# Notebook: a nanobody against a hotdog fold thioesterase

## The starting design

The target is a hotdog fold thioesterase from Bacteroidota, possibly one domain of a longer protein. Enzymes of this kind cut thioester bonds.

Target sequence: MSKARKVYESMMENDFCSQWLRINPILIEEGHCILEMEVRKEMLNGFGTLHGGMAYSLADSALAFASNSYGRISPLINGNMSYAKGAKLGDTLRAEAKVISLGNKKADIDVTITCVGHEEPFYFFRGTVYRTSKEHDV

The binder is a nanobody, a single antibody domain that reaches its target mainly through three loops, CDR1, CDR2 and CDR3.

Starting binder sequence: QVQLVESGGGLVRPGGSLRLSCAASGSISRINIMGWYRQAPGKQRELVARILENGNANYADSVKGRFTISRDNAKNAVYLQMNSLKPEDTAVYYCNAEVLGRDSRNYWGQGTQVTVSS

The predicted pose of the binder on its target:
């Protein structure tokens, strides 16, 4: 089992938010994470599309697993999300997170969320993590 | 490279059944997702069903309860059991394989015709 996978499983153990989202880990690698999630009724806003906070939470989880995959505990310190399209009930979303810059103290991550069966991305997210000196216990 | 060969298409009457098969060959790395798409004349290609390595599957709403997807990971094969076929199911059915990584790749079969008609 890779270090990236061990860190993912350790983080997921008590990540009740990610568990509630019912995310599926499709790819868990160093600096690179792909998750999938089905849009459920309780995730919808009043217009019948995926609540913006739910899309944000999916991106945040994907970013966390990609950024922490190197072993250091790395909390999010800045994030920005663009909502280009709204996902609907029953859609399967794919969040792909890639570390695009890895420094000693900080890393930057891009997350793109697409919908299975559609070509254009629905959501874009860019975040920065602080890379602490503490390691995940794995 | 991965090559996909579909089989099992044909002409069937409404209410009938067909079973599609697709086998992957070539320089095969891990195939993360296999699936079936279809395209009717004048329409865009649409997802019918897909299945992950662990057996989790997703279905288009129009086929839920009538179609069942399965895969054999050892053979790199995917199957689509189509029951209670309707004229609306008439299309070319394409096998798809997705290999994920730094440069994710999608491979497509040549397609097999399914025609549901009296």
């Amino acid at each position: 089992m890779s270090k990236a996978r061990k860190v993912y499983e350790s983080m997921m153990e008590n990540d009740f938010c990610s568990q509630w989202l019912r995310i599926n880990p499709i790819l868990i690698e160093e600096g690179h994470c792909i998750l999938e999630m089905e849009v459920r009724k309780e995730m919808l806003n009043g217009f019948g599309t995926l609540h913006g906070g739910m899309a944000y939470s999916l991106a945040d989880s994907a970013l966390a697993f990609a950024s922490n995959s190197y072993g250091r505990i790395s909390p999010l310190i800045n994030g920005n999300m663009s909502y280009a399209k709204g996902a609907k009930l029953g859609d399967t979303l794919r969040a792909e997170a890639k570390v695009i810059s890895l420094g000693n103290k900080k890393a930057d991550i891009d997350v793109t969320i697409t919908c299975v069966g559609h070509e254009e991305p629905f959501y874009f997210f860019r975040g920065t993590v602080y890379r602490t000196s503490k390691e995940h216990d794995v | 490279q991965v090559q996909l060969v579909e089989s099992g298409g044909g002409l069937v009457r409404p209410g009938g059944s067909l079973r599609l098969s697709c086998a992957a060959s070539g320089s095969i790395s891990r195939i993360n997702i296999m699936g079936w798409y279809r395209q009717a004349p004048g329409k865009q290609r649409e997802l019918v069903a897909r299945i992950l390595e662990n057996g989790n599957a997703n279905y288009a709403d129009s086929v839920k309860g009538r179609f069942t997807i399965s895969r054999d990971n050892a053979k790199n094969a995917v199957y689509l059991q189509m029951n209670s076929l309707k004229p609306e199911d008439t299309a070319v059915y394409y096998c798809n394989a997705e290999v994920l990584g730094r440069d994710s790749r999608n491979y497509w079969g040549q397609g097999t015709q399914v025609t549901v008609s009296s």

Both chains are numbered sequentially from their first residue, so binder numbers may differ from the usual antibody schemes. Nothing here is measured: the complexes are predicted structures, and each binding call is derived from how well the predicted interface scores.

In the starting model the nanobody sits mostly on target strands. In CDR2, binder R50 forms a salt bridge with target E36 and rests against V116, though it also lies close to R94, which has the same charge. Binder L52, also in CDR2, covers target I26. In CDR3, binder E98 pairs with target R94, and binder L100 lies against I34. The patch is therefore mixed, with charged residues beside greasy ones. Each trial below changes the parent, meaning the best design so far.

## Trial 1: I33V + L52A + N56V + E98P

Here is the call for I33V + L52A + N56V + E98P: predicted binding is down, by a large margin. The parent remains the starting design.

In the parent, CDR1 residue I33 comes only lightly near target R94, and CDR2 residue N56 lightly near N24. The other two sites do more: L52 covers I26, and E98 holds R94 through a salt bridge. The variant does not settle into a trustworthy model, so its new contacts cannot be read. A likely contributor is E98P, since proline has no charge to offer R94, but four changes arrive together and the loss cannot be assigned.

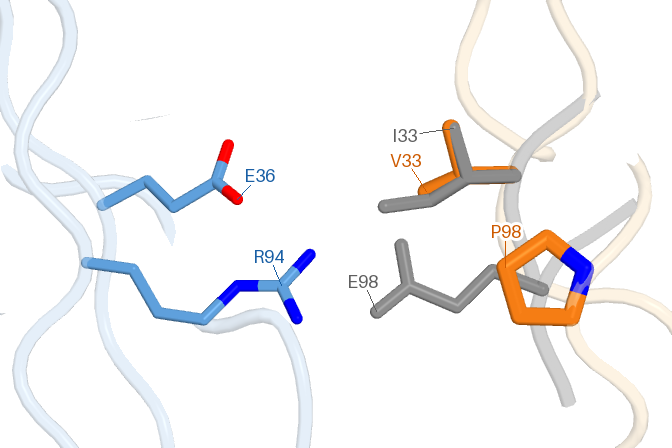
I33V and E98P laid onto the parent's pose, near target E36 and R94; old side chains are gray, new ones orange and target residues blue. In every panel, a dashed line is a polar contact in that particular model; the text counts only contacts that most of the models share.

## Trial 2: R50S + L52Y

Mutant: R50S + L52Y; predicted classification: strongly affinity-reducing. The starting design stays the parent.

Both positions are in CDR2. R50 bridges to target E36 and leans on V116, while L52 covers I26. Again the variant has no reliable placement, so what S50 and Y52 would touch is unknown. Serine is small and uncharged, so it cannot replace the salt bridge to E36, which probably matters here. The part played by L52Y is not separated.

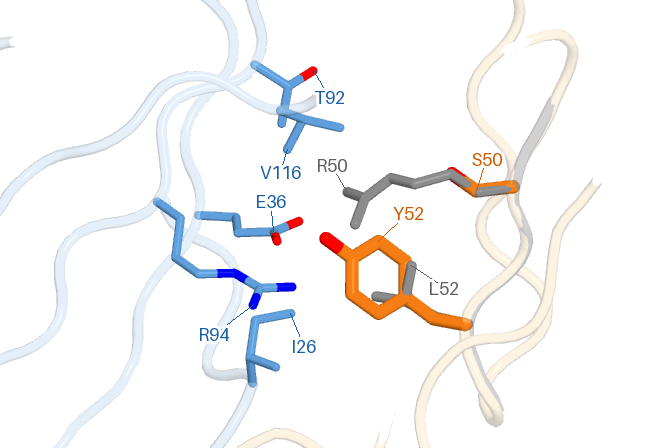
R50S and L52Y laid onto the parent's pose, with target I26, E36, T92, R94 and V116.

## Trial 3: N56H + L100V

The N56H + L100V substitution is predicted to enhance affinity for the target, by a plain margin. It becomes the new parent, so H56 and V100 are carried forward.

In CDR2, N56 only grazes target N24, whereas H56 makes a fuller contact with it. In CDR3, L100 lies on I34, while V100 shifts to I26 and L27. The unchanged L52 also gains contact with N24. The wider contact with N24, I26 and L27 plausibly explains the gain, though the two changes are not tested apart.

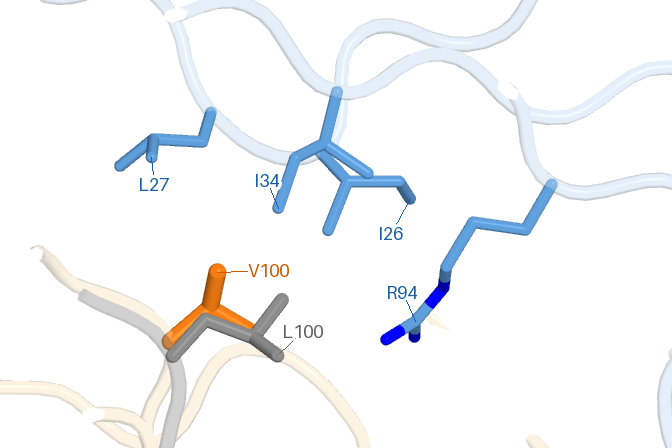
L100V, with target I26, L27, I34 and R94.

## Trial 4: R50A + N58S + E98W + R102H

R50A + N58S + E98W + R102H makes predicted binding much weaker. The parent from trial 3 stands.

R50 and E98 are the parent's two salt-bridging residues, reaching target E36 and R94. N58, in CDR2, hydrogen bonds to T92 and rests against it, and R102, in CDR3, has a faint contact with H32. The variant's pose cannot be trusted, so no replacement contacts can be named. Alanine and tryptophan are both uncharged, so the likely reason is that both salt bridges go at once. Whether N58S or R102H adds to the damage is unknown.

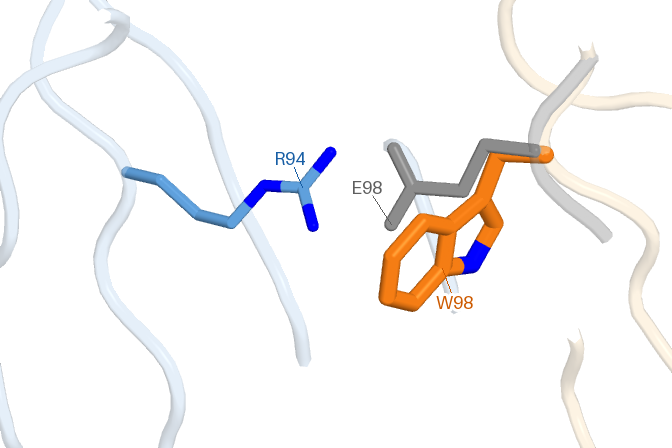
E98W laid onto the parent's pose, with target R94.

## Trial 5: H56L + N58T

H56L + N58T is predicted to be a loss for binding, a plain one. The parent is unchanged.

This variant does keep a readable interface. L56 still lies against target N24, as H56 does. At the neighboring CDR2 position, T58 has only a slight contact with T92, where N58 has a hydrogen bond and a fuller contact. L52 also loses its contact with N24. The missing hydrogen bond at position 58 may account for some of the drop, but H56L is not isolated from it.

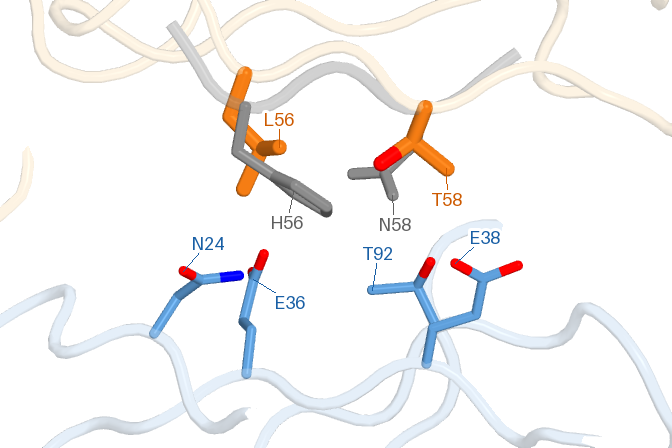
H56L and N58T, with target N24, E36, E38 and T92.

## Trial 6: S29V + R105K

Change: S29V + R105K. Predicted effect on the binder's hold on the target: neither tighter nor looser. The parent is kept, and neither change is carried forward.

S29 is in CDR1 and R105 in CDR3, and neither has a steady target contact before or after. R105K also keeps the positive charge. A flat result fits two sites away from the interface. H56 does lose its contact with target N24 in this model, yet the overall call hardly moves.

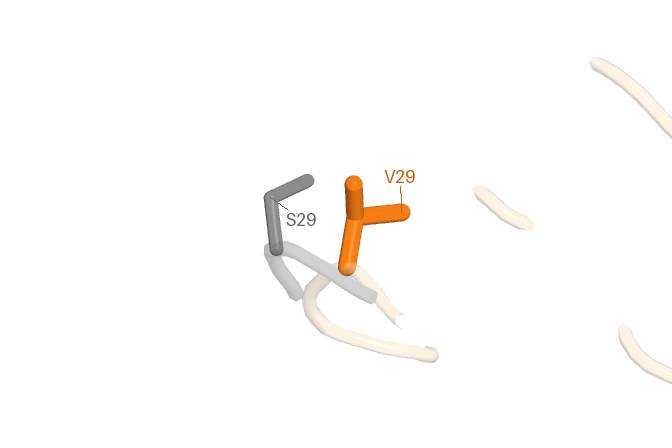
S29V, with no target residue close enough to be drawn.

## Trial 7: H56L + G101L

Here is the call for H56L + G101L: predicted binding is down, and far down. The parent holds.

L56 now has only a light contact with target N24, where H56 has a firm one. In CDR3, G101 lies lightly near L27 and H32, and L101 lies lightly near L27 and E29. The larger side chain therefore brings no solid new contact. Placing greasy leucine near charged E29 is a plausible cost, but H56L changes alongside it, so the blame stays shared.

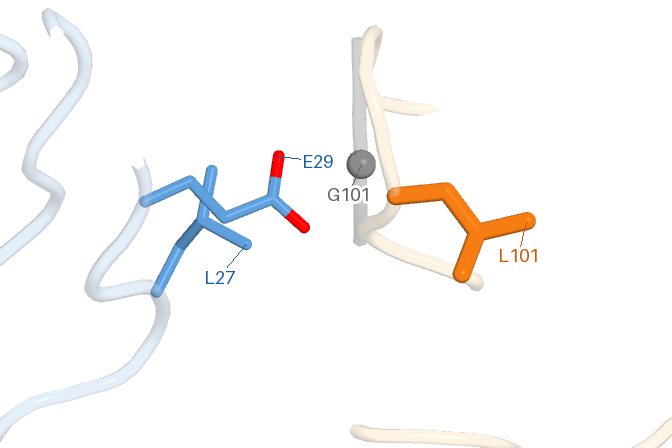
G101L, with target L27 and E29.

## Trial 8: H56M + R102T

Mutant: H56M + R102T; predicted classification: affinity-reducing, to a plain degree. The parent does not change.

M56 still covers target N24, and T102 touches H32 and E29 only lightly, much as R102 does with H32. The clearest difference is at unchanged L52, which loses its contact with N24. Methionine lacks histidine's polar ring, which may suit this polar part of the target less well. The contacts do not separate that from the effect of R102T.

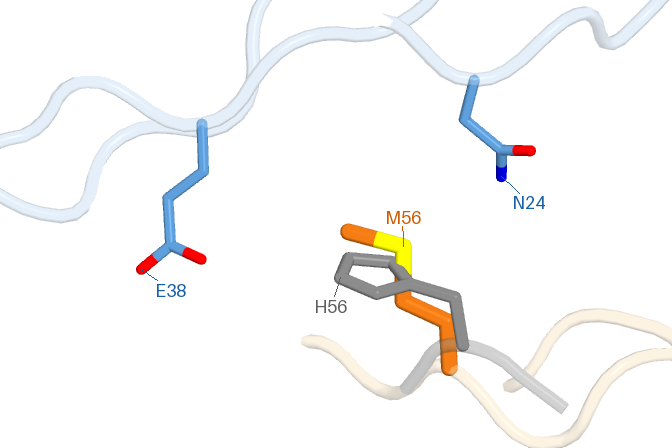
H56M, with target N24 and E38.

## Trial 9: L52H + N54A + V100P + G101N

The L52H + N54A + V100P + G101N substitution is predicted to reduce affinity for the target sharply. The parent remains.

Three of these positions do clear work in the parent: L52 covers target N24 and I26, N54 hydrogen bonds to N24, and V100 covers I26 and L27. G101 has only light contacts with L27 and H32. No dependable pose emerges for the variant. Alanine's side chain cannot hydrogen bond, so the link from N54 to N24 is probably lost, but with four changes this is only one candidate cause.

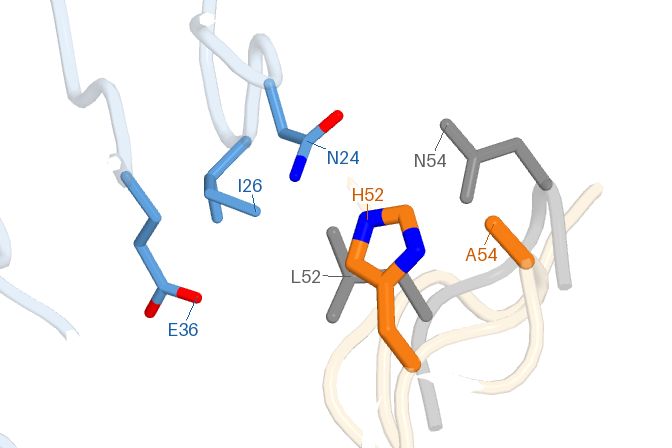
L52H and N54A, with target N24, I26 and E36.

## Trial 10: L52T + A57Y

L52T + A57Y makes predicted binding weaker, by a plain margin. The parent stays in place.

T52 keeps only traces of the contact that L52 makes with target N24 and I26. A57, also in CDR2, has no steady contact, and Y57 finds none either. The likely reason is that threonine is smaller and more polar than leucine, so it covers I26 poorly. Y57 could still contribute in a way the contacts do not show.

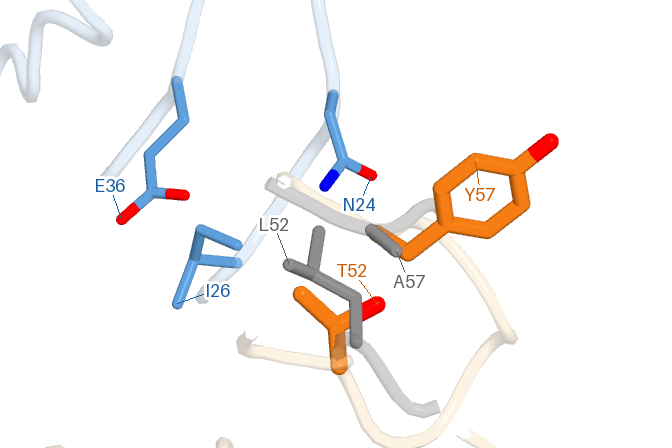
L52T and A57Y, with target N24, I26 and E36.

## Trial 11: L52Q + G101D

L52Q + G101D is predicted to be a loss for binding, and a large one. The parent is retained.

L52 lies over target N24 and I26, and G101 comes lightly near L27 and H32. The variant cannot be placed with confidence, so the fate of those contacts is unclear. Glutamine puts a polar group where leucine meets greasy I26, a probable mismatch. G101D adds a negative charge in CDR3, and its share is not known.

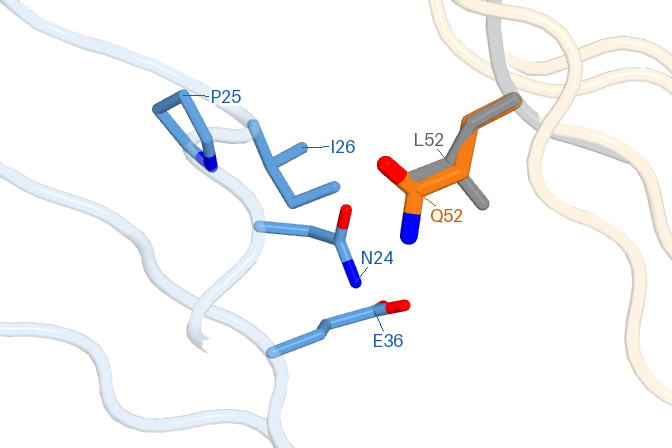
L52Q laid onto the parent's pose, with target N24, P25, I26 and E36.

## Trial 12: N32Y + R50I + N58M + V100P

Change: N32Y + R50I + N58M + V100P. Predicted effect on the binder's hold on the target: much looser. The parent is still the trial 3 design.

In the parent, CDR1 residue N32 lightly meets target I26, R50 bridges to E36, N58 hydrogen bonds to T92, and V100 covers I26 and L27. The variant gives no pose worth reading. Isoleucine can lean on greasy neighbors but cannot pair with E36, so losing that charge is a reasonable suspect among four changes.

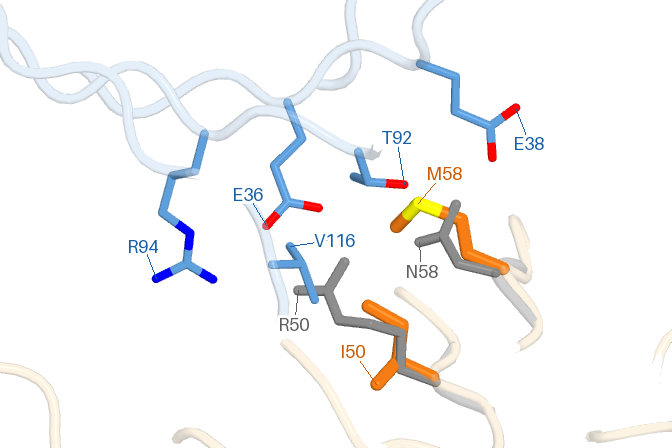
R50I and N58M laid onto the parent's pose, with target E36, E38, T92, R94 and V116.

## Trial 13: I33V + R50H + A57P + G101L

Here is the call for I33V + R50H + A57P + G101L: predicted binding is down by a wide margin. The parent stays.

I33 has slight contacts with target I26, E36 and R94, G101 has slight ones with L27 and H32, and A57 has none that is steady. R50 is the main contact of the four, through E36 and V116. The variant's placement is unreliable. Histidine is usually mostly uncharged at neutral pH, so it is probably a weaker partner for E36 than arginine. The other three changes may also matter.

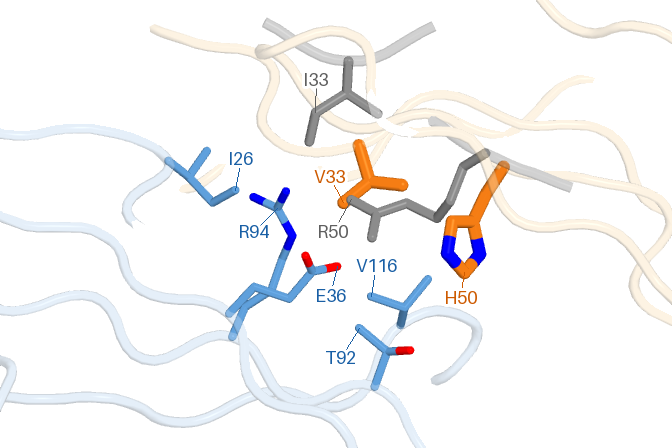
I33V and R50H, with target I26, E36, T92, R94 and V116.

## Trial 14: N54G + A57R + G101V + R102Q

Mutant: N54G + A57R + G101V + R102Q; predicted classification: strongly affinity-reducing. The parent is untouched.

Here the new contacts can be read. N54 loses its hydrogen bond to target N24, and G54 has no steady contact. R57 gains a slight approach to E38, V101 sits lightly by L27 and E29, and Q102 stays lightly near H32. Glycine has no side chain to bond with N24, which likely hurts, and the faint gains elsewhere do not make up for it.

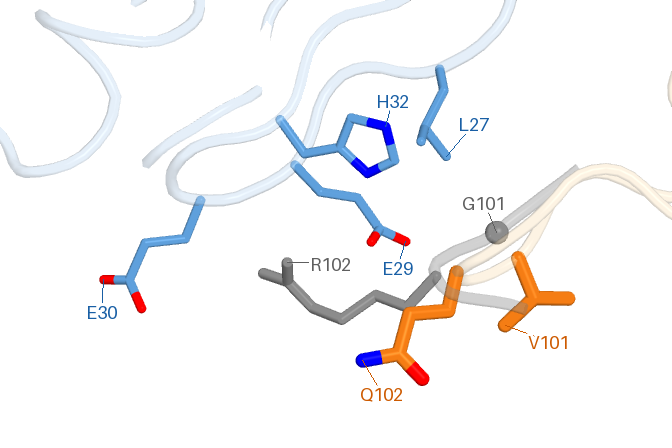
G101V and R102Q, with target L27, E29, E30 and H32.

## Trial 15: I28A + S29V + I33V + D103E

The I28A + S29V + I33V + D103E substitution is predicted to enhance affinity for the target, again by a plain margin. It becomes the new parent, and all four changes are carried forward.

The contacts do not explain this. I28 and S29 in CDR1 and D103 in CDR3 have no steady target contact before or after. V33 keeps light contacts with target I26 and R94 but loses the one with E36. The only new feature is binder R30 coming close to target R5, and two like charges would not be expected to help. D103E at least keeps its negative charge.

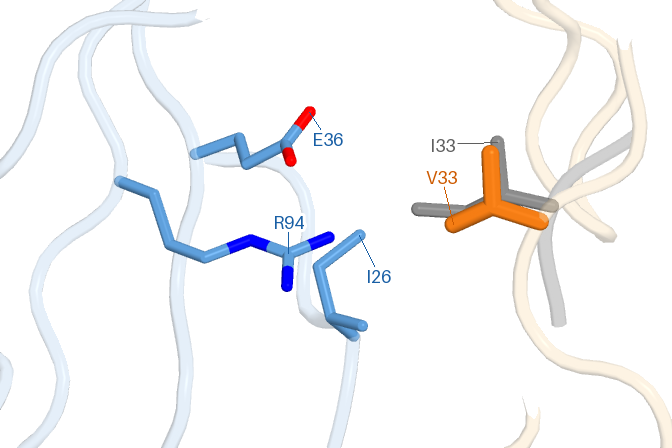
I33V, with target I26, E36 and R94.

## Trial 16: R50H + L52I + N54H + N58S

R50H + L52I + N54H + N58S makes predicted binding much weaker. The parent from trial 15 stands.

All four positions are in CDR2, and all are in use: R50 bridges to target E36, L52 covers N24 and I26, N54 hydrogen bonds to N24, and N58 hydrogen bonds to E38 and T92. The variant has no pose that can be relied on. Even mild-looking swaps such as L52I come with the loss of arginine's firm charge opposite E36, the likeliest single problem, though not an isolated one.

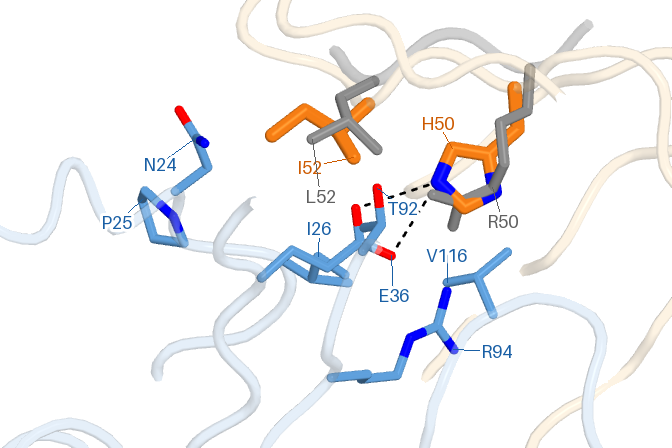
R50H and L52I, with target N24, P25, I26, E36, T92, R94 and V116.

## The final design

The best design is the one from trial 15, which carries I28A, S29V, I33V, N56H, L100V and D103E. It is predicted to bind far better than the start, with moderate confidence in the modelled interface.

Final binder sequence: QVQLVESGGGLVRPGGSLRLSCAASGSAVRINVMGWYRQAPGKQRELVARILENGHANYADSVKGRFTISRDNAKNAVYLQMNSLKPEDTAVYYCNAEVVGRESRNYWGQGTQVTVSS

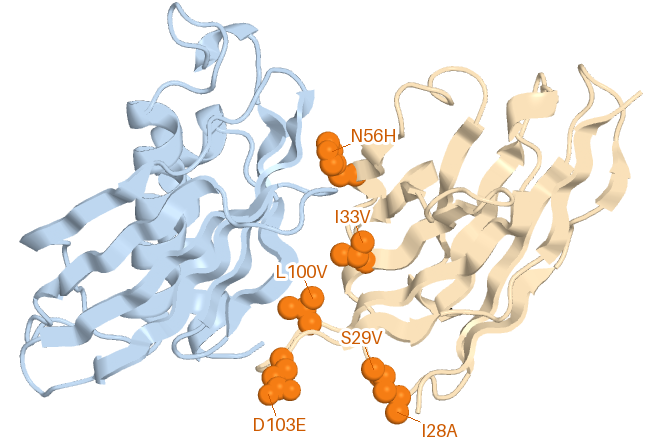
The whole final complex, with the target pale blue, the binder pale orange and the side chains that differ from the start as orange spheres.

## What this target wants from a binder

The predictions favor a positive charge at binder position 50, facing target E36. Serine, alanine, isoleucine and histidine there all appear in variants that fall far behind, although always with other changes. They likewise favor a negative charge at position 98 to pair with R94, since proline and tryptophan both come with large losses.

Between these charges, the strand around N24, I26 and L27 wants greasy cover. Leucine suits position 52, and no replacement tried there does well, whether small, polar, aromatic or even isoleucine. Valine at 100 arrives with a gain, while proline appears only in failing sets.

Around this sit polar side chains. N54 bonds to N24, N58 to E38 and T92, and N32 to the backbone of I26. H56 covers N24 and, in the final model, also bonds to E38. Replacing N54, N58 or H56 accompanies a predicted loss every time, so these are best kept, though none is tested alone.

G101 is best left as glycine: larger residues there appear only in losing sets. The changes at 28, 29, 33 and 103 are acceptable together, but their benefit has no visible cause, so they teach less than the contacts at 50, 52 and 98.